Interviewer: This site on a globin domain-containing protein from Actinomycetes mixes exposed hydrophobic side chains with acidic and basic ones. How does a minibinder cover the greasy parts while accommodating the charges?

The target sequence is: MTPEQVTLVEESWTFVAPGLDGVAAGFYRRLFAADPTLVGMFGTDLAAQRARFVTELEQIIFSIRRHDVFLGRARPLGVRHKGYGVRPVHYRIAGTALLGTLAEALGERWNSELEKAWRLAYDVTAEALLMGAADAVRTQ

The 87-residue starting binder is: SMTPEEVRREYERIRAAAEATGDPELQDASYVMRFFSNRVVQLRRAEEAPEGDDEEARARRRRLIALLRYYIRFYEDYYREFRRRRR

Backbone model:
């Protein structure tokens, strides 16, 4: 990712935060529409859903700012996701739901440059988590 | 080791099979193989790029290549295990 792309993602975050409850609800609506079996994994508690959504976004921001440090932290995070039953395909589904949610939330601010930046940000984060989980299994 | 062309061909084959069958293992492999395909292309580009004129540029290039090889090793292990299970 370029410094300009990192800036785009960081700045768009400031426009998402005021409506965070609605944005988080929209994310889980899209997620469960794409794969209804995920309801059992994430539940329907709105406060827990909001907290997980915020945590995920913060991890994405940290990953693009300090990817070298994030790689060192990705092992326990990826292992925890795998323990909940998260499979590789679930990261793809979540990425699609996230981008759709951000497009809706950002409206006219959403464009092809911002979409590309968020897609890259999500992809580098998901990749690190997948590799972290795989590395933990390999070293055991 | 696989070339970028071999990995892309395998990715496309697995993606098509996942779409046709809905098989969970193929869906998982399709997502992982997309990263594998991207990283082998990036490694070829980094290895073929001219080295920079100063030590900081050369050091950045070395770190990038090391990171890409770290990723690719995990993807090669994943693909090897995937093939073994599918026999």
């Amino acid at each position: 990712m370029t410094p300009e792309q990192v800036t785009l993602v960081e700045e768009s975050w400031t426009f998402v935060a005021p409506g965070l409850d609605g944005v988080a609800a929209g994310f889980y609506r899209r997620l469960f529409a794409a794969d209804p079996t995920l309801v059992g994994m994430f539940g329907t508690d709105l406060a827990a859903q909001r907290a997980r959504f915020v945590t995920e976004l913060e991890q994405i921001i940290f990953s693009i700012r300090r990817h070298d440090v994030f790689l060192g932290r990705a092992r326990p995070l990826g292992v925890r996701h795998k323990g909940y039953g998260v499979r590789p395909v679930h990261y793809r589904i979540a990425g699609t739901a996230l981008l759709g949610t951000l497009a809706e939330a950002l409206g006219e601010r959403w464009n092809s440059e911002l979409e590309k930046a968020w897609r890259l940000a999500y992809d580098v984060t998901a990749e690190a988590l997948l590799m972290g989980a795989a590395d933990a299994v390999r070293t055991q | 080791s696989m070339t970028p062309e071999e990995v892309r061909r395998e990715y496309e084959r697995i993606r098509a099979a996942a779409e046709a069958t809905g098989d969970p293992e193929l869906q998982d492999a399709s997502y992982v193989m997309r990263f594998f395909s991207n990283r082998v292309v990036q490694l070829r580009r980094a290895e073929e790029a001219p080295e920079g004129d100063d030590e900081e540029a050369r050091a950045r290039r070395r770190r990038l290549i090391a990171l890409l090889r770290y990723y690719i090793r995990f993807y090669e292990d994943y693909y090897r295990e995937f093939r073994r299970r599918r026999r």

Designer: It uses two helices. Helix 2 runs from the target's loop residue R87, past P88 and V89, to the acidic D123 and E127. Helix 3 also meets target E127 and covers M131. All structures and outcomes here are computed, with nothing measured in a laboratory.

Interviewer: The starting design is our baseline. What does the binder mutation D28M do?

Designer: D28, on helix 2, rests against target R87 and P88, forms a salt bridge with R87 and hydrogen-bonds to the backbone of V89. The candidate ranks far worse, with no reliable bound arrangement. Methionine probably cannot replace either polar interaction.

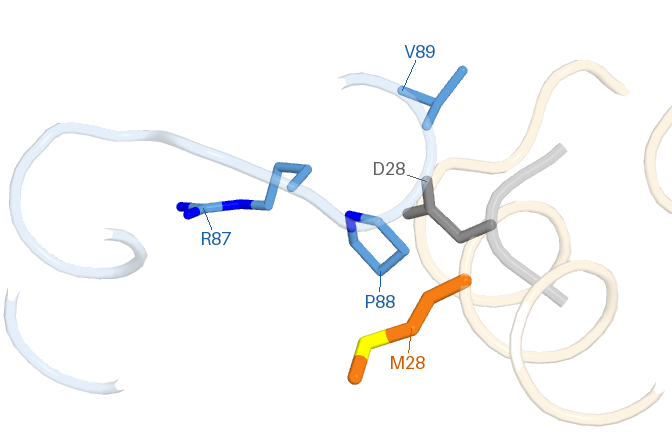
D28M beside target R87, P88 and V89, with the old side chain gray, the new one orange and target residues blue. The close-ups each come from a single predicted structure, whose polar contacts are dashed; only those that persist from model to model count as bonds in the text.

Interviewer: And an aromatic ring there, D28Y?

Designer: This replaces the same aspartate links to target R87 and V89. Predicted affinity falls sharply, and the binder's placement is uncertain. Tyrosine can hydrogen-bond, but it is bulky and uncharged, apparently a poor substitute for a compact carboxylate.

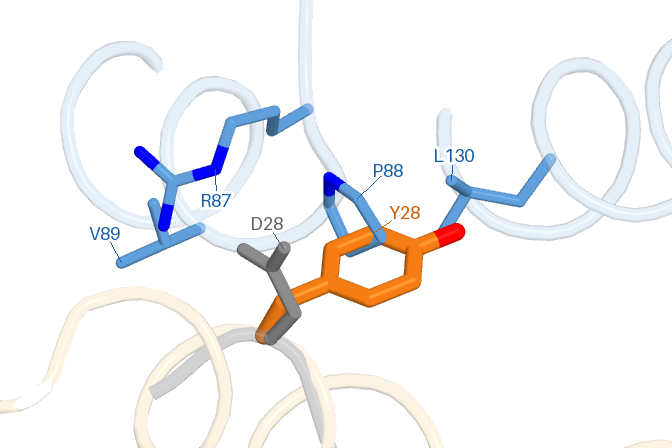
D28Y laid onto the baseline pose, with target R87, P88, V89 and L130.

Interviewer: What about D77N, on helix 3?

Designer: D77 makes a salt bridge with target R138. The mutation is predicted to be neutral, so the baseline stays. Asparagine only grazes R138, which suggests that this ion pair adds little.

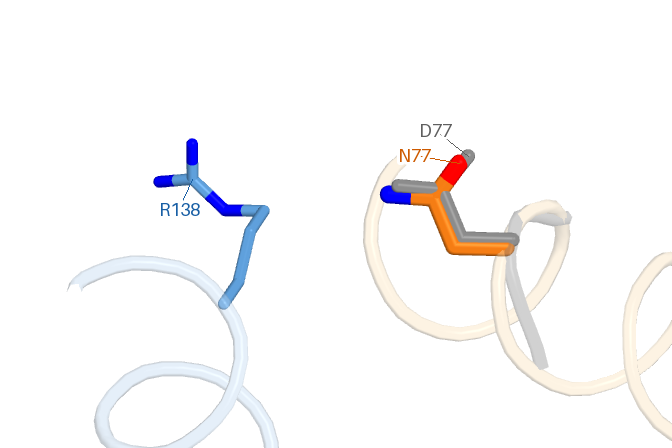
D77N with target R138.

Interviewer: How does Y31S fare?

Designer: Y31, on helix 2, lies against target P88, Y91, R92 and L130. The candidate is predicted to bind much more weakly. Serine still touches P88 and hydrogen-bonds to R92, while binder R34 ends up near the similarly charged target R119. The likely main cost is the ring's broad packing, which a small polar group cannot supply.

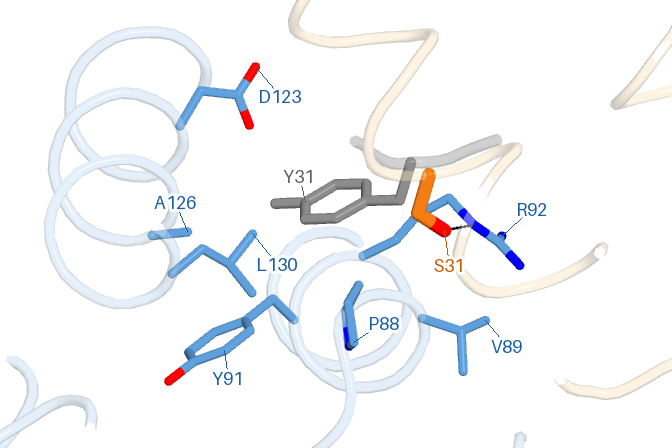
Y31S among target P88, V89, Y91, R92, D123, A126 and L130.

Interviewer: What happens with F74D?

Designer: F74, on helix 3, sits against target M131 and D135. The change is computed to be unfavorable. Aspartate gains a salt bridge with target R138, but leaves M131 and puts negative charge near D135. Lost packing and repulsion plausibly outweigh the new pair.

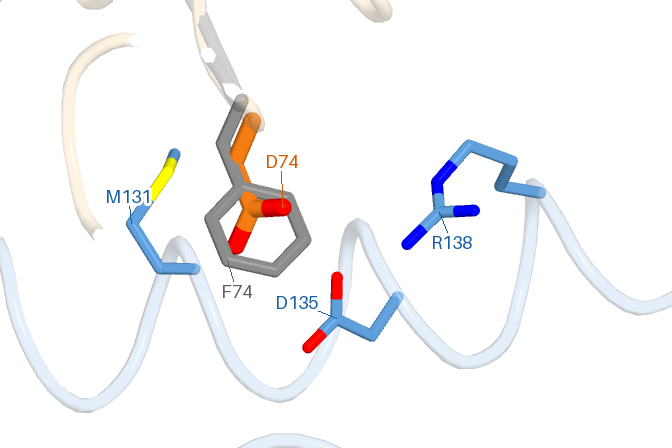
F74D with target M131, D135 and R138.

Interviewer: And Y71K, on the same helix?

Designer: Y71 hydrogen-bonds to target H67 and leans on E127 and M131. Predicted affinity rises, and this candidate becomes the baseline. Lysine keeps that packing and adds a salt bridge to E127, although binder R34 loses its bridge to target D123. Lysine seems suited to this boundary, offering a hydrocarbon stem to the methionine and a charged tip to the glutamate.

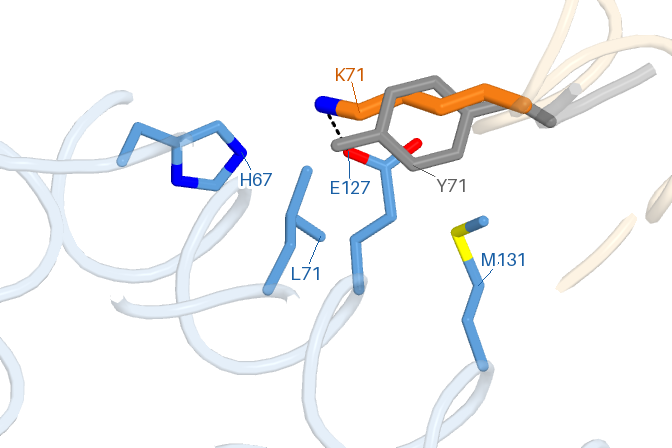
Y71K with target H67, L71, E127 and M131.

Interviewer: With K71 in place, what does L67F do?

Designer: L67, on helix 3, only brushes target H67 and L71. The candidate ranks about the same and is not kept. Phenylalanine settles against L71, and salt bridges return from binder R34 to target D123 and from binder D77 to target R138. The contacts do not explain why these additions bring no gain.

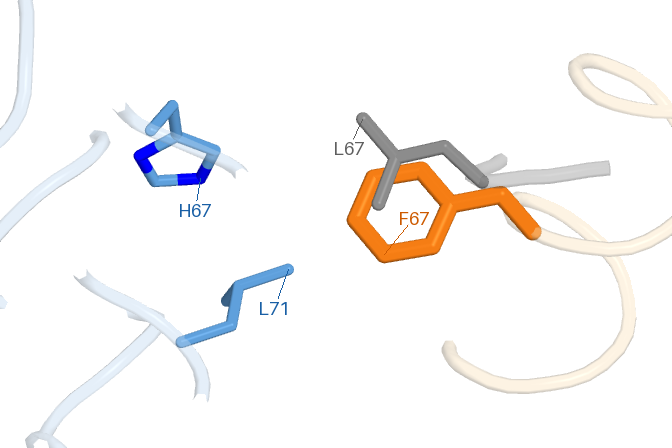
L67F near target H67 and L71.

Interviewer: How about Y70R?

Designer: In this baseline, Y70 on helix 3 contacts target M131 and hydrogen-bonds to D135. Predicted affinity hardly moves, so tyrosine stays. Arginine scarcely reaches target L71 and M131, while the binder's R34 and D77 bridges reappear. Either the tyrosine contributes little or these changes offset its loss.

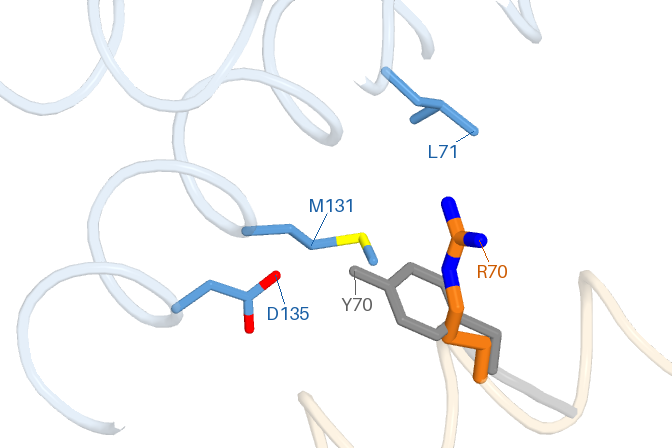
Y70R with target L71, M131 and D135.

Interviewer: Back on helix 2, what about N38R?

Designer: N38 has no persistent contact with the target. The mutation is predicted to be neutral and is not carried forward. Arginine does form a salt bridge with target D123, but the attraction may only repay the cost of shedding water and immobilizing a flexible side chain.

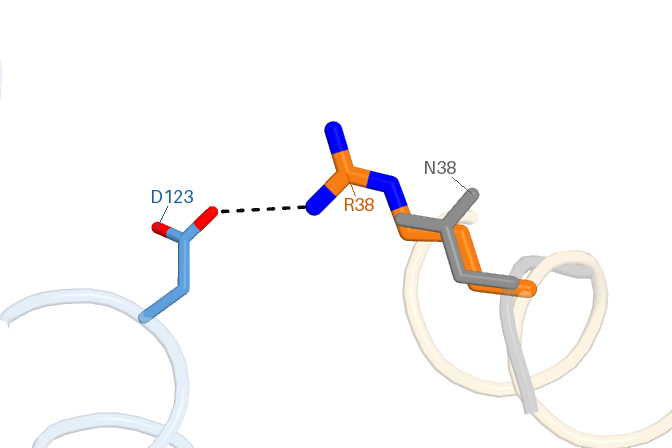
N38R with target D123.

Interviewer: What does D28T give?

Designer: D28 still engages target R87, P88 and the V89 backbone. Threonine is computed to be strongly unfavorable, and no dependable pose emerges. Being small and polar seems insufficient here, which points to the carboxylate's charge and geometry.

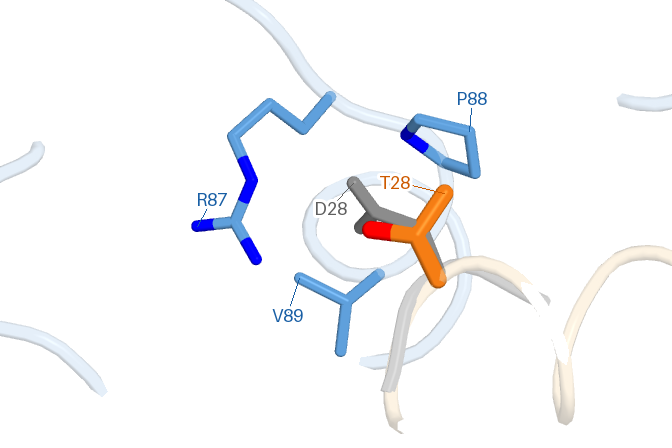
D28T laid onto the baseline pose, with target R87, P88 and V89.

Interviewer: And F35L?

Designer: F35, on helix 2, lies against target D123 and E127. This candidate is predicted to bind more tightly, so L35 joins K71 in the baseline. Leucine keeps the same partners, while binder Y31 gains a hydrogen bond to target D123 and contact with A126. The smaller side chain may give the neighboring tyrosine room to seat better.

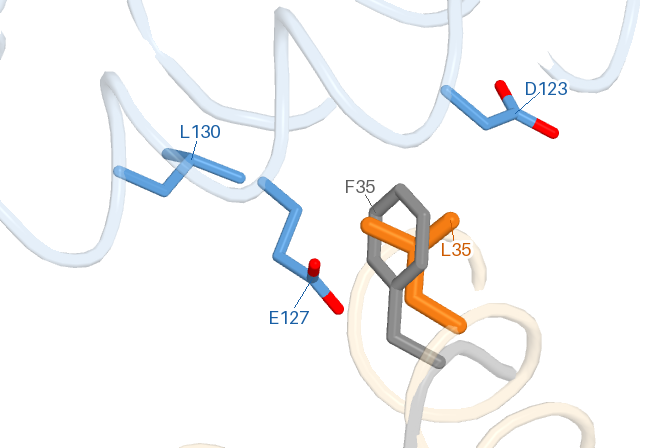
F35L with target D123, E127 and L130.

Interviewer: One helical turn along, what does R39Y do?

Designer: R39 forms a salt bridge with target E127. The mutation is predicted to be strongly deleterious. Tyrosine touches and hydrogen-bonds to E127, and binder D28 gains packing against target V89. However, binder Y31 loses target A126, and binder K71 loses a hydrogen bond it makes to target H67 in the baseline. The rigid ring may shift the wider interface.

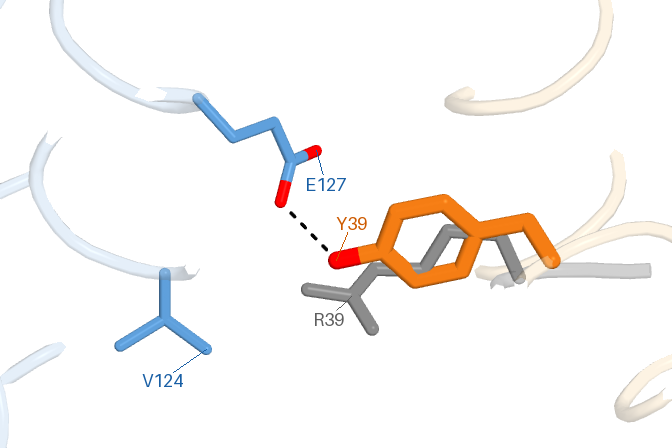
R39Y with target V124 and E127.

Interviewer: And R39I at the same position?

Designer: It removes the same bridge to target E127. Predicted affinity is essentially unchanged, and R39 stays. Isoleucine makes only glancing contact with E127, so the bridge appears dispensable. Tyrosine's penalty therefore more likely comes from its own bulk or shape than from the missing charge.

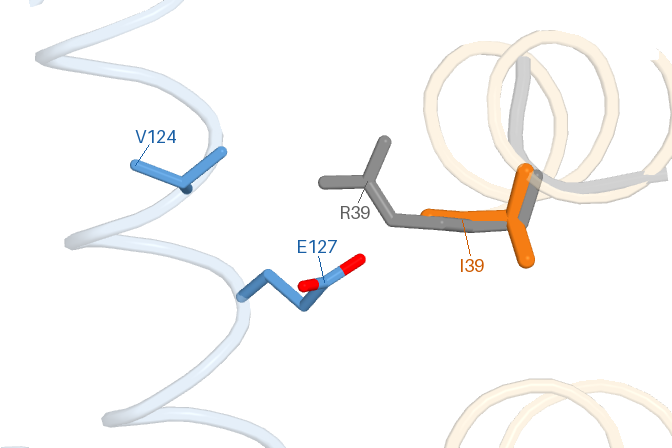
R39I with target V124 and E127.

Interviewer: How does F74M compare with the baseline?

Designer: F74 now covers target L130, M131 and A134. The candidate ranks worse. Methionine touches target M131, A134 and D135 but misses L130, and M131 gains contact with binder Y75 while losing binder Y70. Taken with F74D, this suggests that the patch prefers a broad hydrophobic ring to either a flexible chain or a charge.

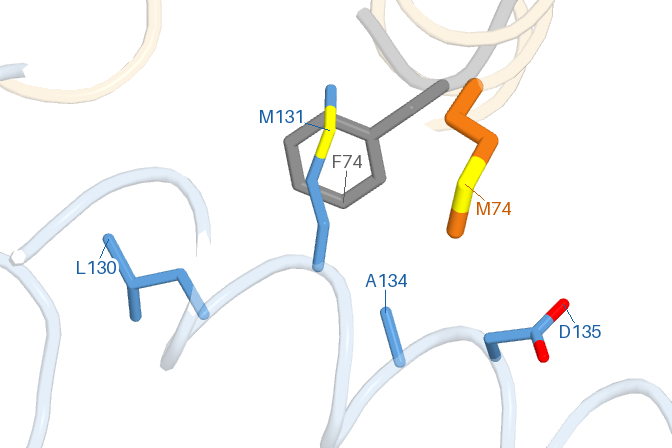
F74M with target L130, M131, A134 and D135.

Interviewer: What about D28F?

Designer: Again the aspartate gives up its salt bridge to target R87 and its hydrogen bond to the V89 backbone. Predicted affinity falls steeply, leaving no trustworthy pose. Like methionine, tyrosine and threonine, phenylalanine lacks a carboxylate, the simplest explanation for their shared outcome.

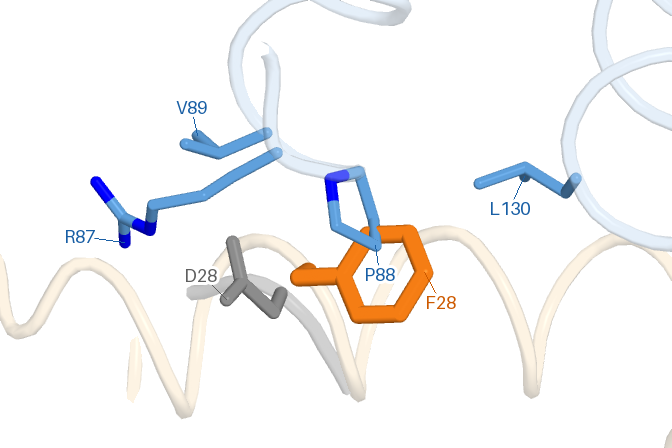
D28F laid onto the baseline pose, with target R87, P88, V89 and L130.

Interviewer: What does P24K do?

Designer: P24, early in helix 2, hydrogen-bonds to target R87 through its backbone. The candidate ranks level with the baseline and is not adopted. Lysine keeps that bond and adds packing against R87. A main-chain interaction probably depends little on this swap of side chains.

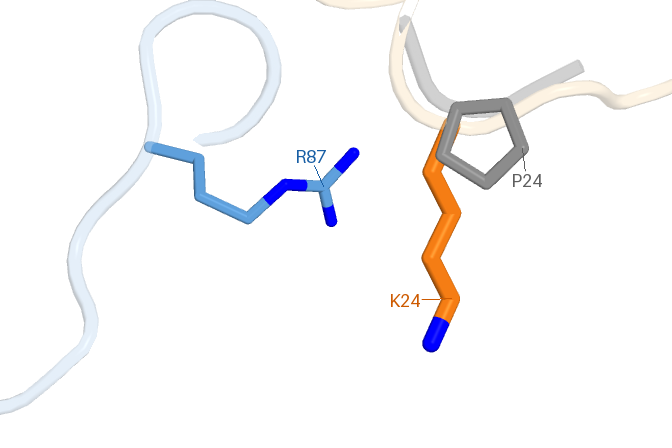
P24K with target R87.

Interviewer: And V41E?

Designer: V41, on helix 2, makes no lasting contact with the target. The mutation is predicted to be neutral, and valine stays. Glutamate finds no steady partner either, presumably because the position lies outside the interface.

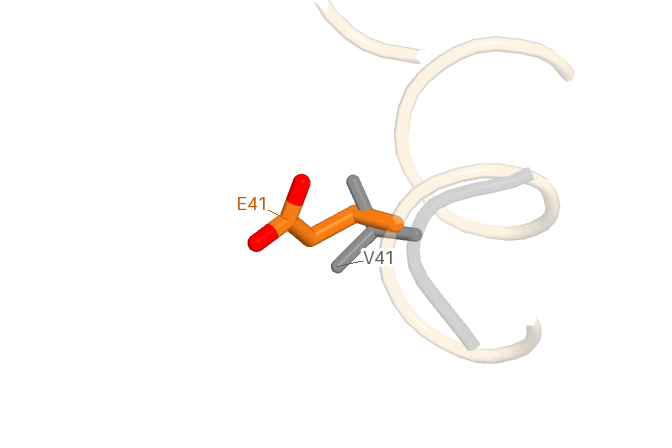
V41E, with no target residue close enough to be drawn.

Interviewer: Which design comes out best overall?

Designer: The one carrying Y71K and F35L. It ranks far better than the start, and its interface is predicted with confidence.

Its sequence is: SMTPEEVRREYERIRAAAEATGDPELQDASYVMRLFSNRVVQLRRAEEAPEGDDEEARARRRRLIALLRYKIRFYEDYYREFRRRRR

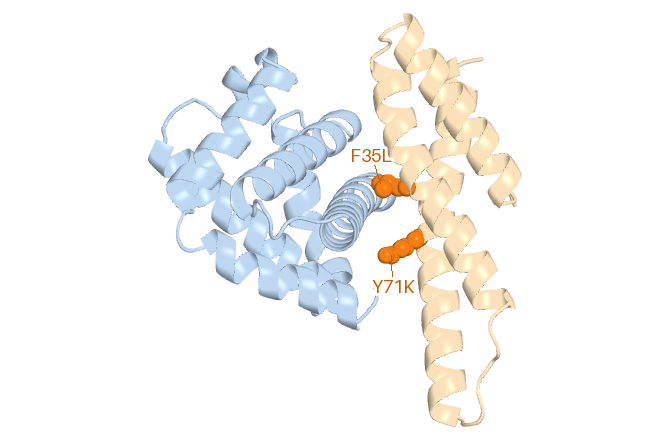
The final complex, with the target pale blue, the binder pale orange and the side chains changed by Y71K and F35L as orange spheres.

Interviewer: So what does this target want from a binder?

Designer: The predictions favor three anchors on the binder. Aspartate at 28 meets target R87 and the V89 backbone. Tyrosine at 31 spreads over target P88, Y91, R92 and A126, and phenylalanine at 74 covers target L130, M131 and A134. Between them, the predictions prefer leucine to phenylalanine at binder position 35, and lysine to tyrosine at 71, where it can both pair with target E127 and lie against M131.

They argue against uncharged replacements for binder D28, against giving up the rings at 31 and 74, and against tyrosine at 39. Binder positions 24, 38, 41, 67, 70 and 77 tolerate the substitutions examined, without benefit. Nor do the predictions reward salt bridges for their own sake: they favor charged side chains that also pack against the target, as the binder's D28 and K71 do.